# Designing a minibinder against the phage PhiH1 repressor protein

The target is the phage PhiH1 repressor protein from Halobacteria (the sequence may be one domain of it).

Target sequence: MSDRPNPEDMYREVDWMKPSDYPLLQELDKYDGWHTPKNLSLNLPNTRNWLGQRCRKLEEHDLVERHEGEPGYRITDRGRAFLAGELDPADLQESDDTDDDETDA

Starting minibinder: SKKIVKAIANAISKYEAKHGIDDDDILNKAQAKIVRKVGKKYGLTDKQSDIISEGLNTKEYPNLPSVIAAVLKEIFA

Here is the predicted structure of the unmutated complex.
């Protein structure tokens, strides 16, 4: 049985997550297309600097994706699943940059 | 005090409004140069200016003047 907080409150259960991440993901979900931190700062109460840092952190956890070769971020299906309340804290808390299994040899 | 906060914030905002650059890595590099240039006019060392630039990129504040003011307060605390 999973114990799942509302997505807007998930930051309380996930150490790397910030309160501003939920409104940022909502903004990315409003419109199809690629968004830059500079453009996002026109519609959110954050600097482009902070939003850029958060976009990079969210990308590390596969909630957004960065455009190949150009500036821009877009929400992923996993990010939409997060907004829909479909992810547990454990799914987010265990960012695994290294690994427990035999991946590279 | 408030003069340097506005000078730095306005210089950054002017640059970003004038140039059609949207890449935040490129903008962060340009920002760091602007902070050093304006900071020198107000007697800041490059190290102090770089602390401002780091704070701009890592601290959550609603706007440029507020984060610049907060970092300056820390530098001179």
């Amino acid at each position: 049985m999973s114990d799942r907080p509302n997505p807007e409150d998930m930051y309380r259960e996930v150490d790397w997550m910030k309160p501003s991440d939920y409104p940022l993901l909502q903004e990315l979900d409003k419109y199809d297309g690629w968004h830059t931190p500079k453009n996002l700062s026109l519609n959110l109460p954050n600097t482009r600097n902070w939003l850029g840092q958060r976009c990079r952190k969210l990308e590390e956890h596969d909630l957004v994706e960065r455009h190949e070769g150009e500036p821009g971020y877009r929400i992923t299906d996993r990010g939409r699943a997060f907004l829909a309340g479909e992810l547990d804290p454990a799914d987010l808390q265990e960012s695994d940059d290294t690994d427990d299994d035999e991946t590279d040899a | 005090s408030k003069k340097i906060v506005k000078a730095i914030a306005n210089a950054i905002s002017k640059y970003e409004a004038k140039h059609g650059i949207d890449d935040d890595d490129i903008l962060n590099k340009a920002q760091a140069k602007i902070v050093r240039k304006v900071g020198k006019k107000y007697g800041l060392t490059d190290k102090q200016s770089d602390i401002i630039s780091e704070g701009l990129n890592t601290k959550e504040y609603p706007n440029l003047p507020s984060v610049i003011a907060a970092v300056l307060k820390e530098i001179f605390a």

Every structure and every binding outcome described here was computed by a model; none was measured in a laboratory.

## E16->D / D22->H / D24->L / L56->S

This design put four mutations, E16->D, D22->H, D24->L and L56->S, into the starting binder, which served as the first incumbent (the best design so far). It was expected to reduce affinity greatly, so the incumbent stayed. In the incumbent, the binder's E16 (helix 1) formed a salt bridge with the target's R48, D22 (loop) packed against T36, and D24 (helix 2) packed against P37 and paired with R56. L56 (helix 3) made only slight contact with T47, N49 and W50. With the mutations, the model found no reliable placement for the binder. Leucine cannot pair with R56, which may be part of the reason, but the four changes were not separated.

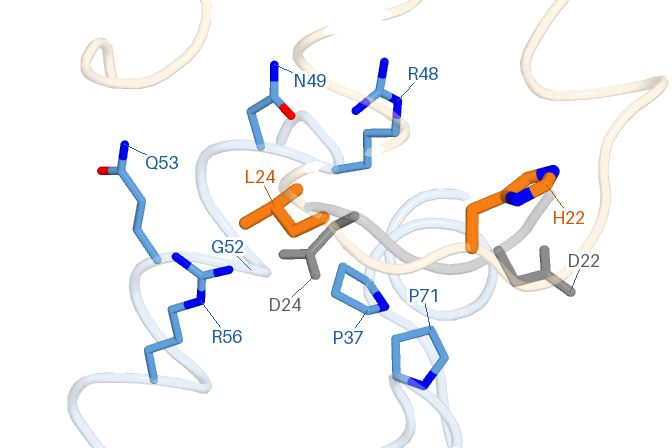
Close-up of D24->L and D22->H, with the old side chains in gray, the new ones in orange and the target's residues, including P37, R48, R56 and P71, in blue. In every panel, a dashed line is a polar contact in that particular model; the text goes by what most predictions agree on, which may be fewer bonds.

## D24->N / Y61->A / L64->F

Three mutations, D24->N, Y61->A and L64->F, were made together, and the design was expected to enhance affinity. It became the incumbent. In helix 2, D24 had a salt bridge with the target's R56; N24 gave that up but kept its packing on P37 and hydrogen-bonded to both the backbone and the side chain of R48. The neighboring D25 now paired with R56. In the loop, A61 formed a backbone-to-backbone hydrogen bond with T47, and F64 (helix 4) packed against T47, which L64 had only grazed. E60 also gained a hydrogen bond to N46. Phenylalanine's larger nonpolar surface probably suited the spot near T47, though no single mutation can claim the gain.

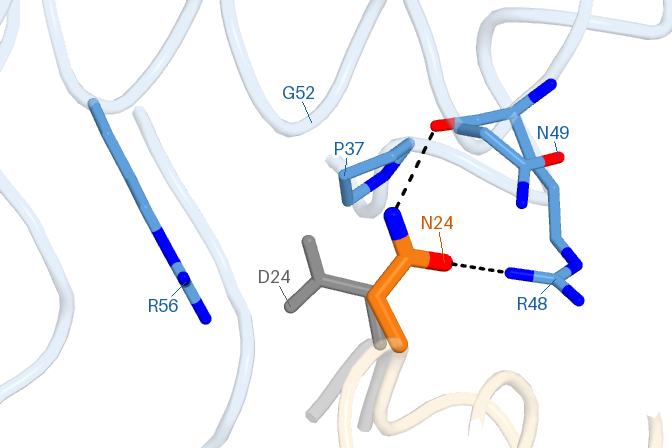
Close-up of D24->N beside the target's P37, R48, N49, G52 and R56.

## N28->E

N28->E, a single mutation in helix 2, was expected to enhance affinity, and it was carried forward. N28 had hydrogen-bonded to the target's R48 and N49. E28 instead formed a salt bridge with R56 and a hydrogen bond to Q53. Around it, the backbones of I21 and D22 now hydrogen-bonded to R48, and N57 packed against Q53, while the backbone bonds from E16 and I21 to K38 disappeared. The likely reason is charge: a negative side chain suits a neighborhood containing R56. Because the mutation was made alone, the predicted gain belongs to it.

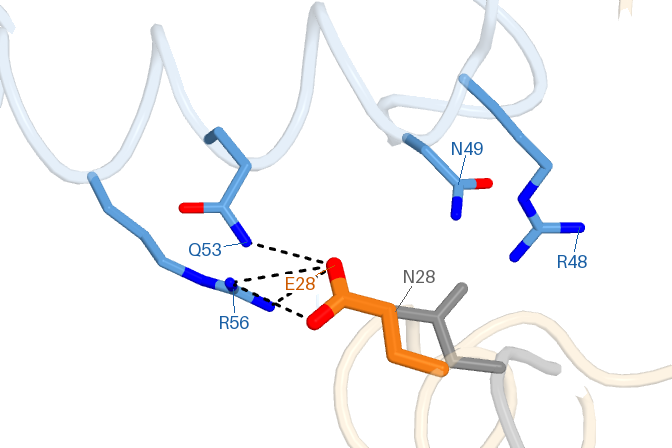
Close-up of N28->E beside the target's R48, N49, Q53 and R56.

## L56->F

Next came L56->F alone, in helix 3, and affinity was expected to fall. The incumbent was kept. L56 had only skimmed the target's T47, N49 and W50, whereas F56 packed against N49. At the same time, the binder's F64 lost its packing on T47. The larger ring may therefore have bought one contact at the expense of another, at least with the rest of the binder as it then was.

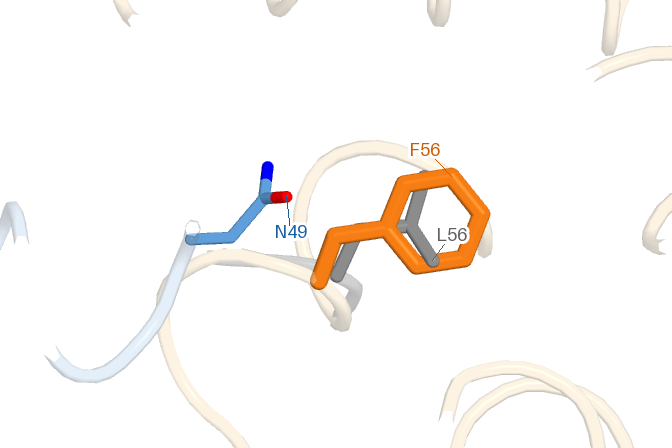
Close-up of L56->F beside the target's N49.

## E16->Y / D23->Y / A61->L

This design combined E16->Y, D23->Y and A61->L. It was expected to reduce affinity greatly and was dropped. In the incumbent, E16 held a salt bridge with the target's R48, D23 (loop) paired with R66 and packed on P71, and A61 shared a backbone-to-backbone hydrogen bond with T47. The model no longer placed the binder with any confidence. Tyrosine is neutral, so both acidic partners for the target's arginines were removed, a plausible cause that was not tested separately from A61->L.

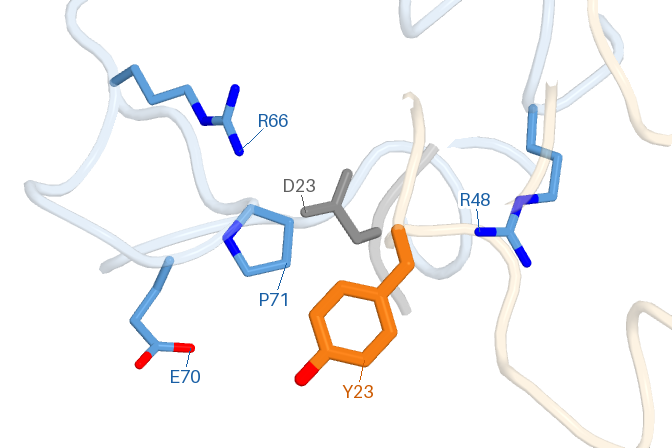
Close-up of D23->Y, laid onto the earlier design's pose, near the target's R48, R66, E70 and P71.

## L56->R

Here the only mutation was L56->R, and it was expected to reduce affinity greatly. The incumbent again stood. L56 sat in helix 3 with light contact to the target's T47, N49 and W50; once arginine replaced it, the model had no dependable pose to offer. A long, charged side chain is probably a poor substitute for a compact nonpolar one here. Since nothing else changed, the predicted loss can be assigned to this position.

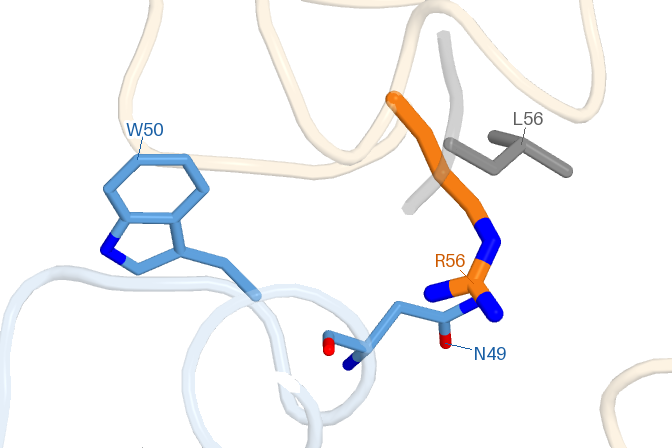
Close-up of L56->R, laid onto the earlier design's pose, near the target's N49 and W50.

## E16->A / I21->L / N24->I / F64->R

E16->A, I21->L, N24->I and F64->R were tried as a set. The result was expected to be a great reduction in affinity, and none was kept. Before the change, E16 paired with the target's R48, the backbone of I21 hydrogen-bonded to R48, N24 bonded to that residue's backbone and side chain, and F64 packed on T47 and N49. Afterward the binder had no trustworthy placement. Alanine and isoleucine have no polar side-chain groups to offer R48, which may have contributed.

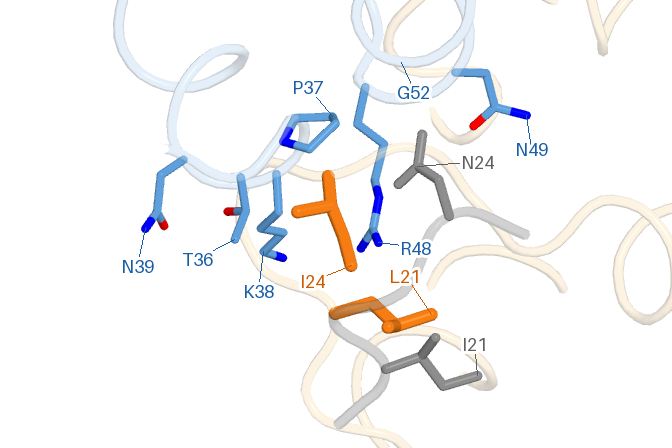
Close-up of N24->I and I21->L, laid onto the earlier design's pose, near target residues including P37, K38, R48 and N49.

## G20->N / L27->F / L56->F / E60->P

The four mutations G20->N, L27->F, L56->F and E60->P were expected to enhance affinity together, and this design became the incumbent. In the loop after helix 1, N20 gained a hydrogen bond to the target's K38, where G20 had no steady contact. F27 (helix 2) packed against R48, as L27 had. F56 packed on N49, and its backbone hydrogen-bonded to T47 and W50. P60 (loop) still packed on W50, with its backbone now bonded to N46, and P62 gained packing on P45.

There were costs: E28 lost its hydrogen bond to Q53, N57 lost one to N49, and A61 lost its backbone bond to T47. L56->F had looked unfavorable alone, so its effect appears to depend on its surroundings; which companion mattered is unknown.

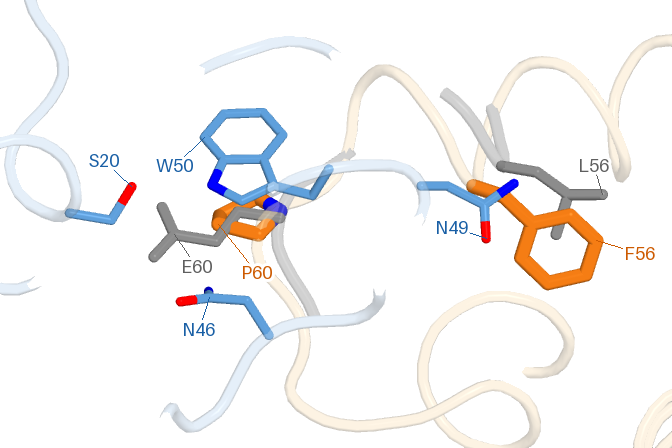
Close-up of E60->P and L56->F beside the target's S20, N46, N49 and W50.

## D25->E / P60->T / F64->A

With D25->E, P60->T and F64->A, affinity was expected to drop greatly, and the incumbent remained. D25 (helix 2) had a salt bridge with the target's R56; E25 only brushed against it, although E28 took up a salt bridge there. T60 kept its packing on W50 but lost the backbone hydrogen bond to N46. A64 had little contact with T47, where F64 had packed, and D22's backbone bond to R48 vanished. Alanine is probably too small to replace phenylalanine at 64, though the three effects cannot be separated.

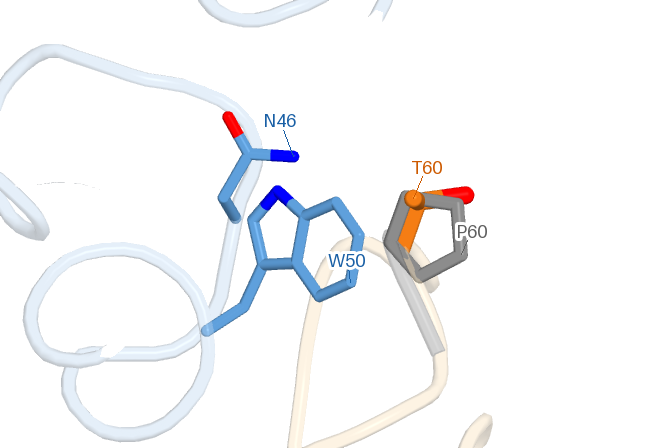
Close-up of P60->T beside the target's N46 and W50.

## P60->A

P60->A was tested alone and was expected to leave affinity about the same, so the incumbent was retained. A60 kept both of P60's contacts, the backbone hydrogen bond to the target's N46 and the packing on W50. The one recorded loss was F56's backbone bond to T47. Both side chains are small and nonpolar, which probably explains why the exchange mattered so little.

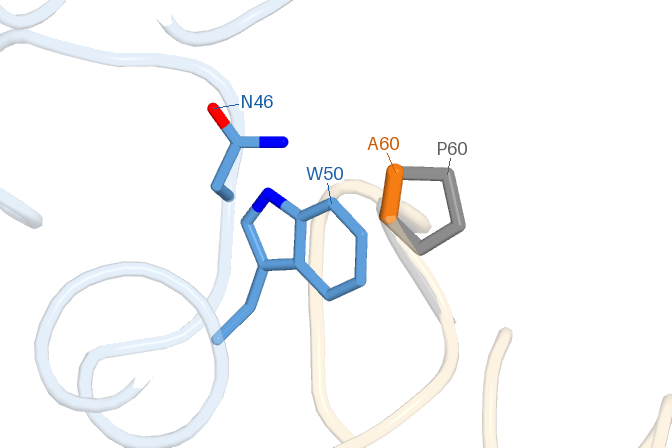
Close-up of P60->A beside the target's N46 and W50.

## N24->W / F27->E / Q31->Y / P62->Y

This design carried N24->W, F27->E, Q31->Y and P62->Y, and was expected to reduce affinity greatly. It was not adopted. The incumbent's N24 packed on the target's P37 and hydrogen-bonded to R48, F27 packed on R48, Q31 (helix 2) hydrogen-bonded to N49, and P62 (loop) rested against P45. No believable pose survived the changes. Tryptophan is much bulkier than asparagine, so crowding at 24 is one possible cause among several.

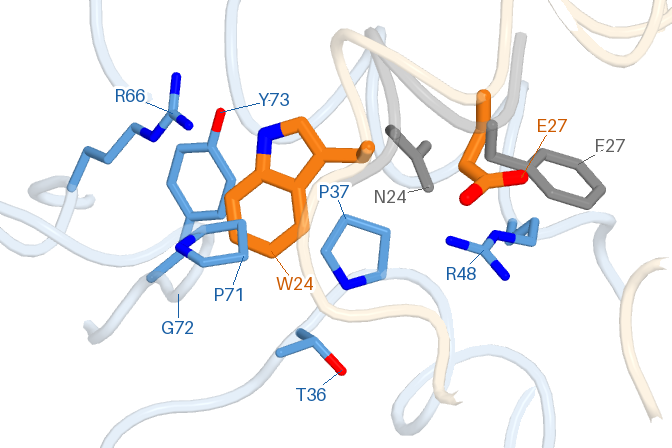
Close-up of N24->W and F27->E, laid onto the earlier design's pose, near target residues including P37, R48, R66 and P71.

## D22->N / D23->S / N57->Q

D22->N, D23->S and N57->Q were made together; a great reduction in affinity was expected, and the incumbent held. The backbone of D22 had hydrogen-bonded to the target's R48, D23 had packed on P71, and N57 (helix 3) had packed on Q53. The model could not place the mutated binder reliably. Two negative charges were lost near a target surface that includes K38 and R48, which may have weakened the attraction. N57->Q was a modest change in size, and its share is unknown.

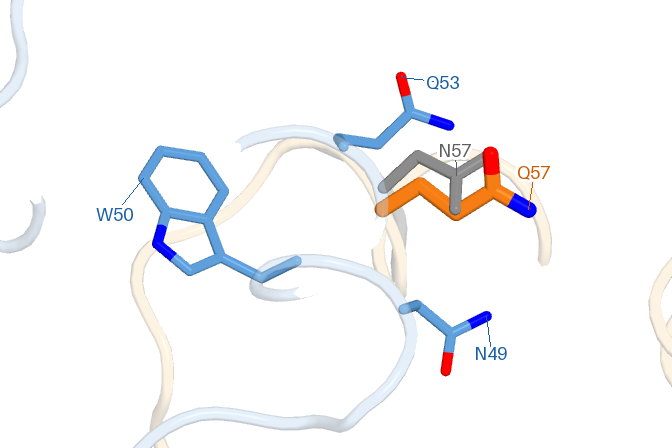
Close-up of N57->Q, laid onto the earlier design's pose, near the target's N49, W50 and Q53.

## N24->E / E28->R / N63->W

N24->E, E28->R and N63->W formed the next design, which was expected to reduce affinity greatly and was set aside. E24 kept its packing on the target's P37 and formed a salt bridge with R48, in place of N24's hydrogen bonds to that residue. R28, however, sat close to R56, and W63 (loop) touched T47 no more firmly than N63 had. Backbone bonds from D22 to R48 and from F56 to T47 and W50 were also lost. Repulsion between the two arginines is a likely contributor.

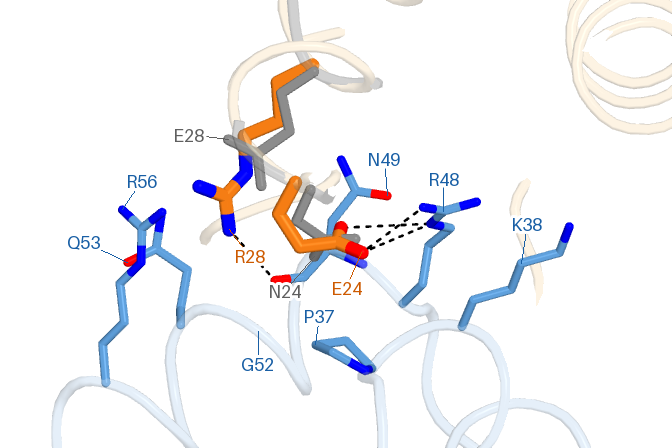
Close-up of N24->E and E28->R beside target residues including P37, R48, Q53 and R56.

## E16->Q / E28->M / F56->W / V67->T

The mutations E16->Q, E28->M, F56->W and V67->T were expected to reduce affinity greatly as a group, leaving the incumbent in place. Q16 replaced E16's salt bridge to the target's R48 with a hydrogen bond. M28, like E28 in this incumbent, only skirted N49 and Q53. W56 still packed on N49, but the backbone bonds to T47 and W50 were gone, and T67 (helix 4) lost V67's faint contact with T47. D22 gained a salt bridge with K38. Tryptophan's greater bulk may have disturbed the fit at 56, but the mutations were not isolated.

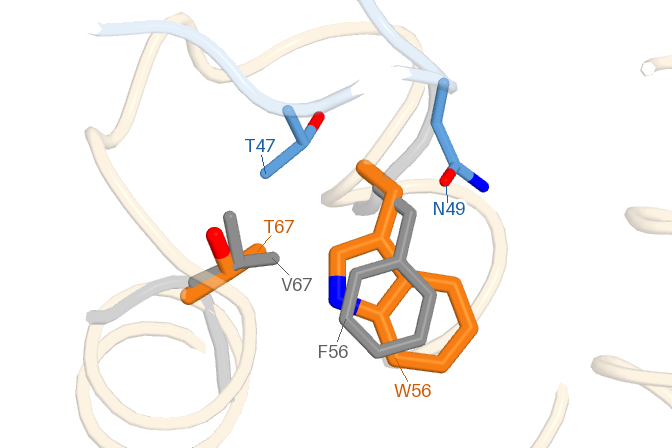
Close-up of F56->W and V67->T beside the target's T47 and N49.

## F27->Y / K59->Q / V67->T

F27->Y, K59->Q and V67->T were expected to reduce affinity, and the incumbent was kept. Y27 packed against the target's R48 just as F27 had, and Q59 (loop) stayed at the edge of W50, as K59 had. T67 lost the slight contact with T47. N57 gained a hydrogen bond to N49, but E16's salt bridge and D22's backbone bond, both to R48, were lost, along with F56's backbone bond to T47. The contacts at the mutated positions do not explain the outcome by themselves.

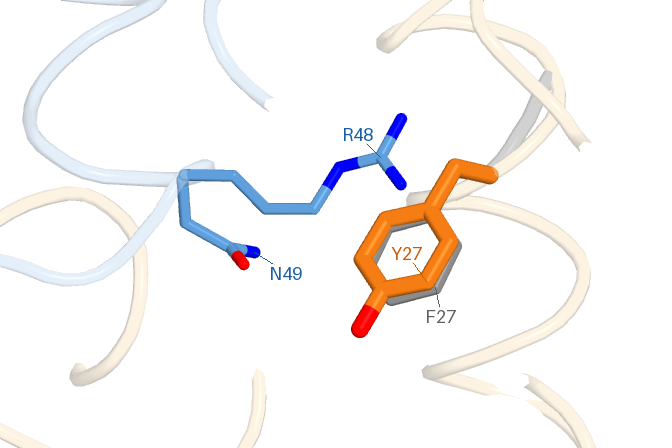
Close-up of F27->Y beside the target's R48 and N49.

## N24->D / F27->Y / P62->E

A design with N24->D, F27->Y and P62->E was expected to reduce affinity greatly, and it was not carried forward. D24 still packed on the target's P37 and formed a salt bridge with R48, but N24's hydrogen bond to the R48 backbone was gone. Y27 kept its packing on R48, and E62 kept its packing on P45. Elsewhere, E16's salt bridge, D22's backbone bond to R48 and D23's packing on P71 were lost, while N57 gained a bond to N49. Charge at 24 apparently did not make up for the contacts lost.

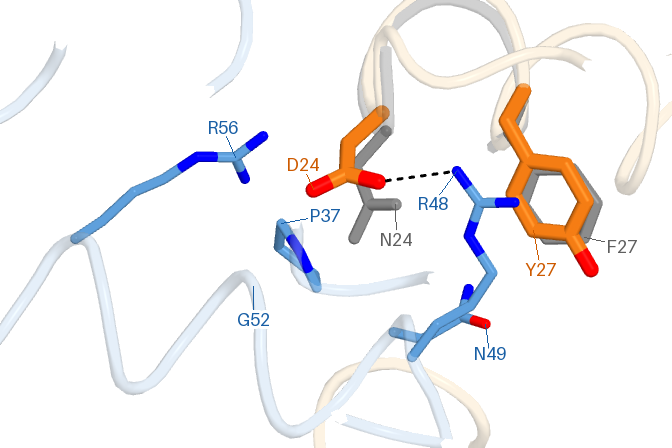
Close-up of N24->D and F27->Y beside the target's P37, R48, N49, G52 and R56.

## E16->V / D23->H / P60->D / F64->L

E16->V, D23->H, P60->D and F64->L came together, with a great reduction in affinity expected. The incumbent was unchanged. It had relied on E16 pairing with the target's R48, D23 packing on P71, P60 meeting N46 and W50, and F64 packing on T47. The new combination left the model without a convincing pose. Valine carries no charge to pair with R48, one probable weakness among four untested individually.

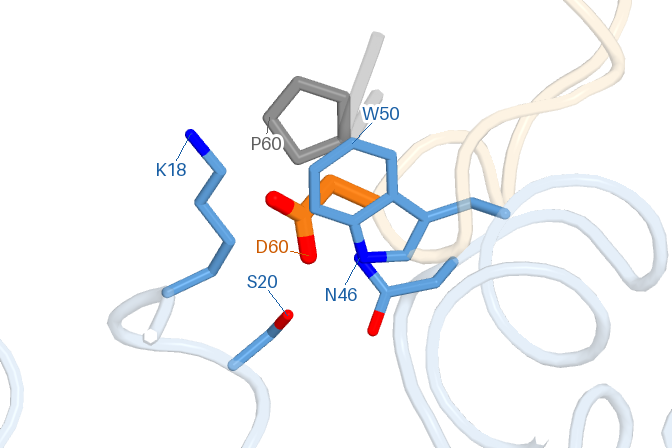
Close-up of P60->D, laid onto the earlier design's pose, near the target's K18, S20, N46 and W50.

## E16->R / N57->K / P62->I

E16->R, N57->K and P62->I were expected to reduce affinity greatly, and the incumbent stayed as it was. E16 had paired with the target's R48, N57 had packed on Q53, and P62 had packed on P45. With all three replaced, the binder's position could not be predicted with confidence. Arginine at 16 would face R48 with like charge, a probable source of repulsion, though the other two mutations may also have mattered.

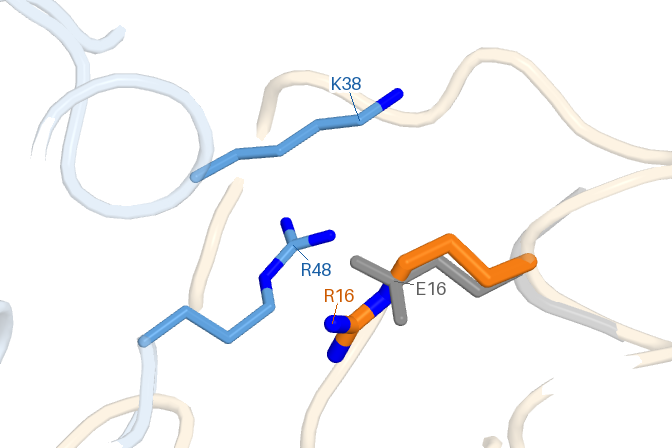
Close-up of E16->R, laid onto the earlier design's pose, near the target's K38 and R48.

## The final design

The best design was the one that introduced G20->N / L27->F / L56->F / E60->P on top of D24->N / Y61->A / L64->F and N28->E. It was expected to bind with far higher affinity than the starting binder.

Final design: SKKIVKAIANAISKYEAKHNIDDNDIFEKAQAKIVRKVGKKYGLTDKQSDIISEGFNTKPAPNFPSVIAAVLKEIFA

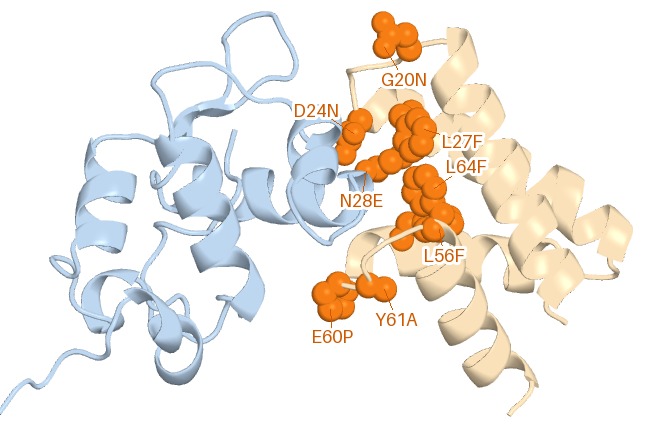
The whole final complex, with the target in pale blue, the binder in pale orange and the side chains that differ from the start shown as orange spheres.

## What this target wants from a binder

The predictions favor acidic side chains facing the target's basic residues. E16 pairs with R48 and D25 with R56, and every replacement tried at either position came in a design predicted to be much weaker. At 28, glutamate was favored over asparagine in a clean test; arginine and methionine appeared only in weaker combinations. D22 and D23 are also best left alone, on present evidence.

Position 24 favors asparagine, which reaches both the backbone and side chain of R48 while packing on P37. Acidic replacements kept the packing but lost the backbone bond, and large or nonpolar ones came in designs without a reliable pose.

Nonpolar side chains suit the other end of the interface. F64 packs on T47, P62 on P45 and F27 on R48. Position 56 needs care: arginine was clearly disfavored, while phenylalanine was unfavorable alone yet part of the best combination. At 60, proline and alanine were predicted to be nearly equivalent, so a small nonpolar residue seems sufficient, with the backbone bond to N46 worth preserving.

What to avoid, then, is positive charge near R48 and R56, loss of the acidic residues, and bulk at 24. Most of these lessons come from mutations made together, so they are best treated as leads for single-mutation tests.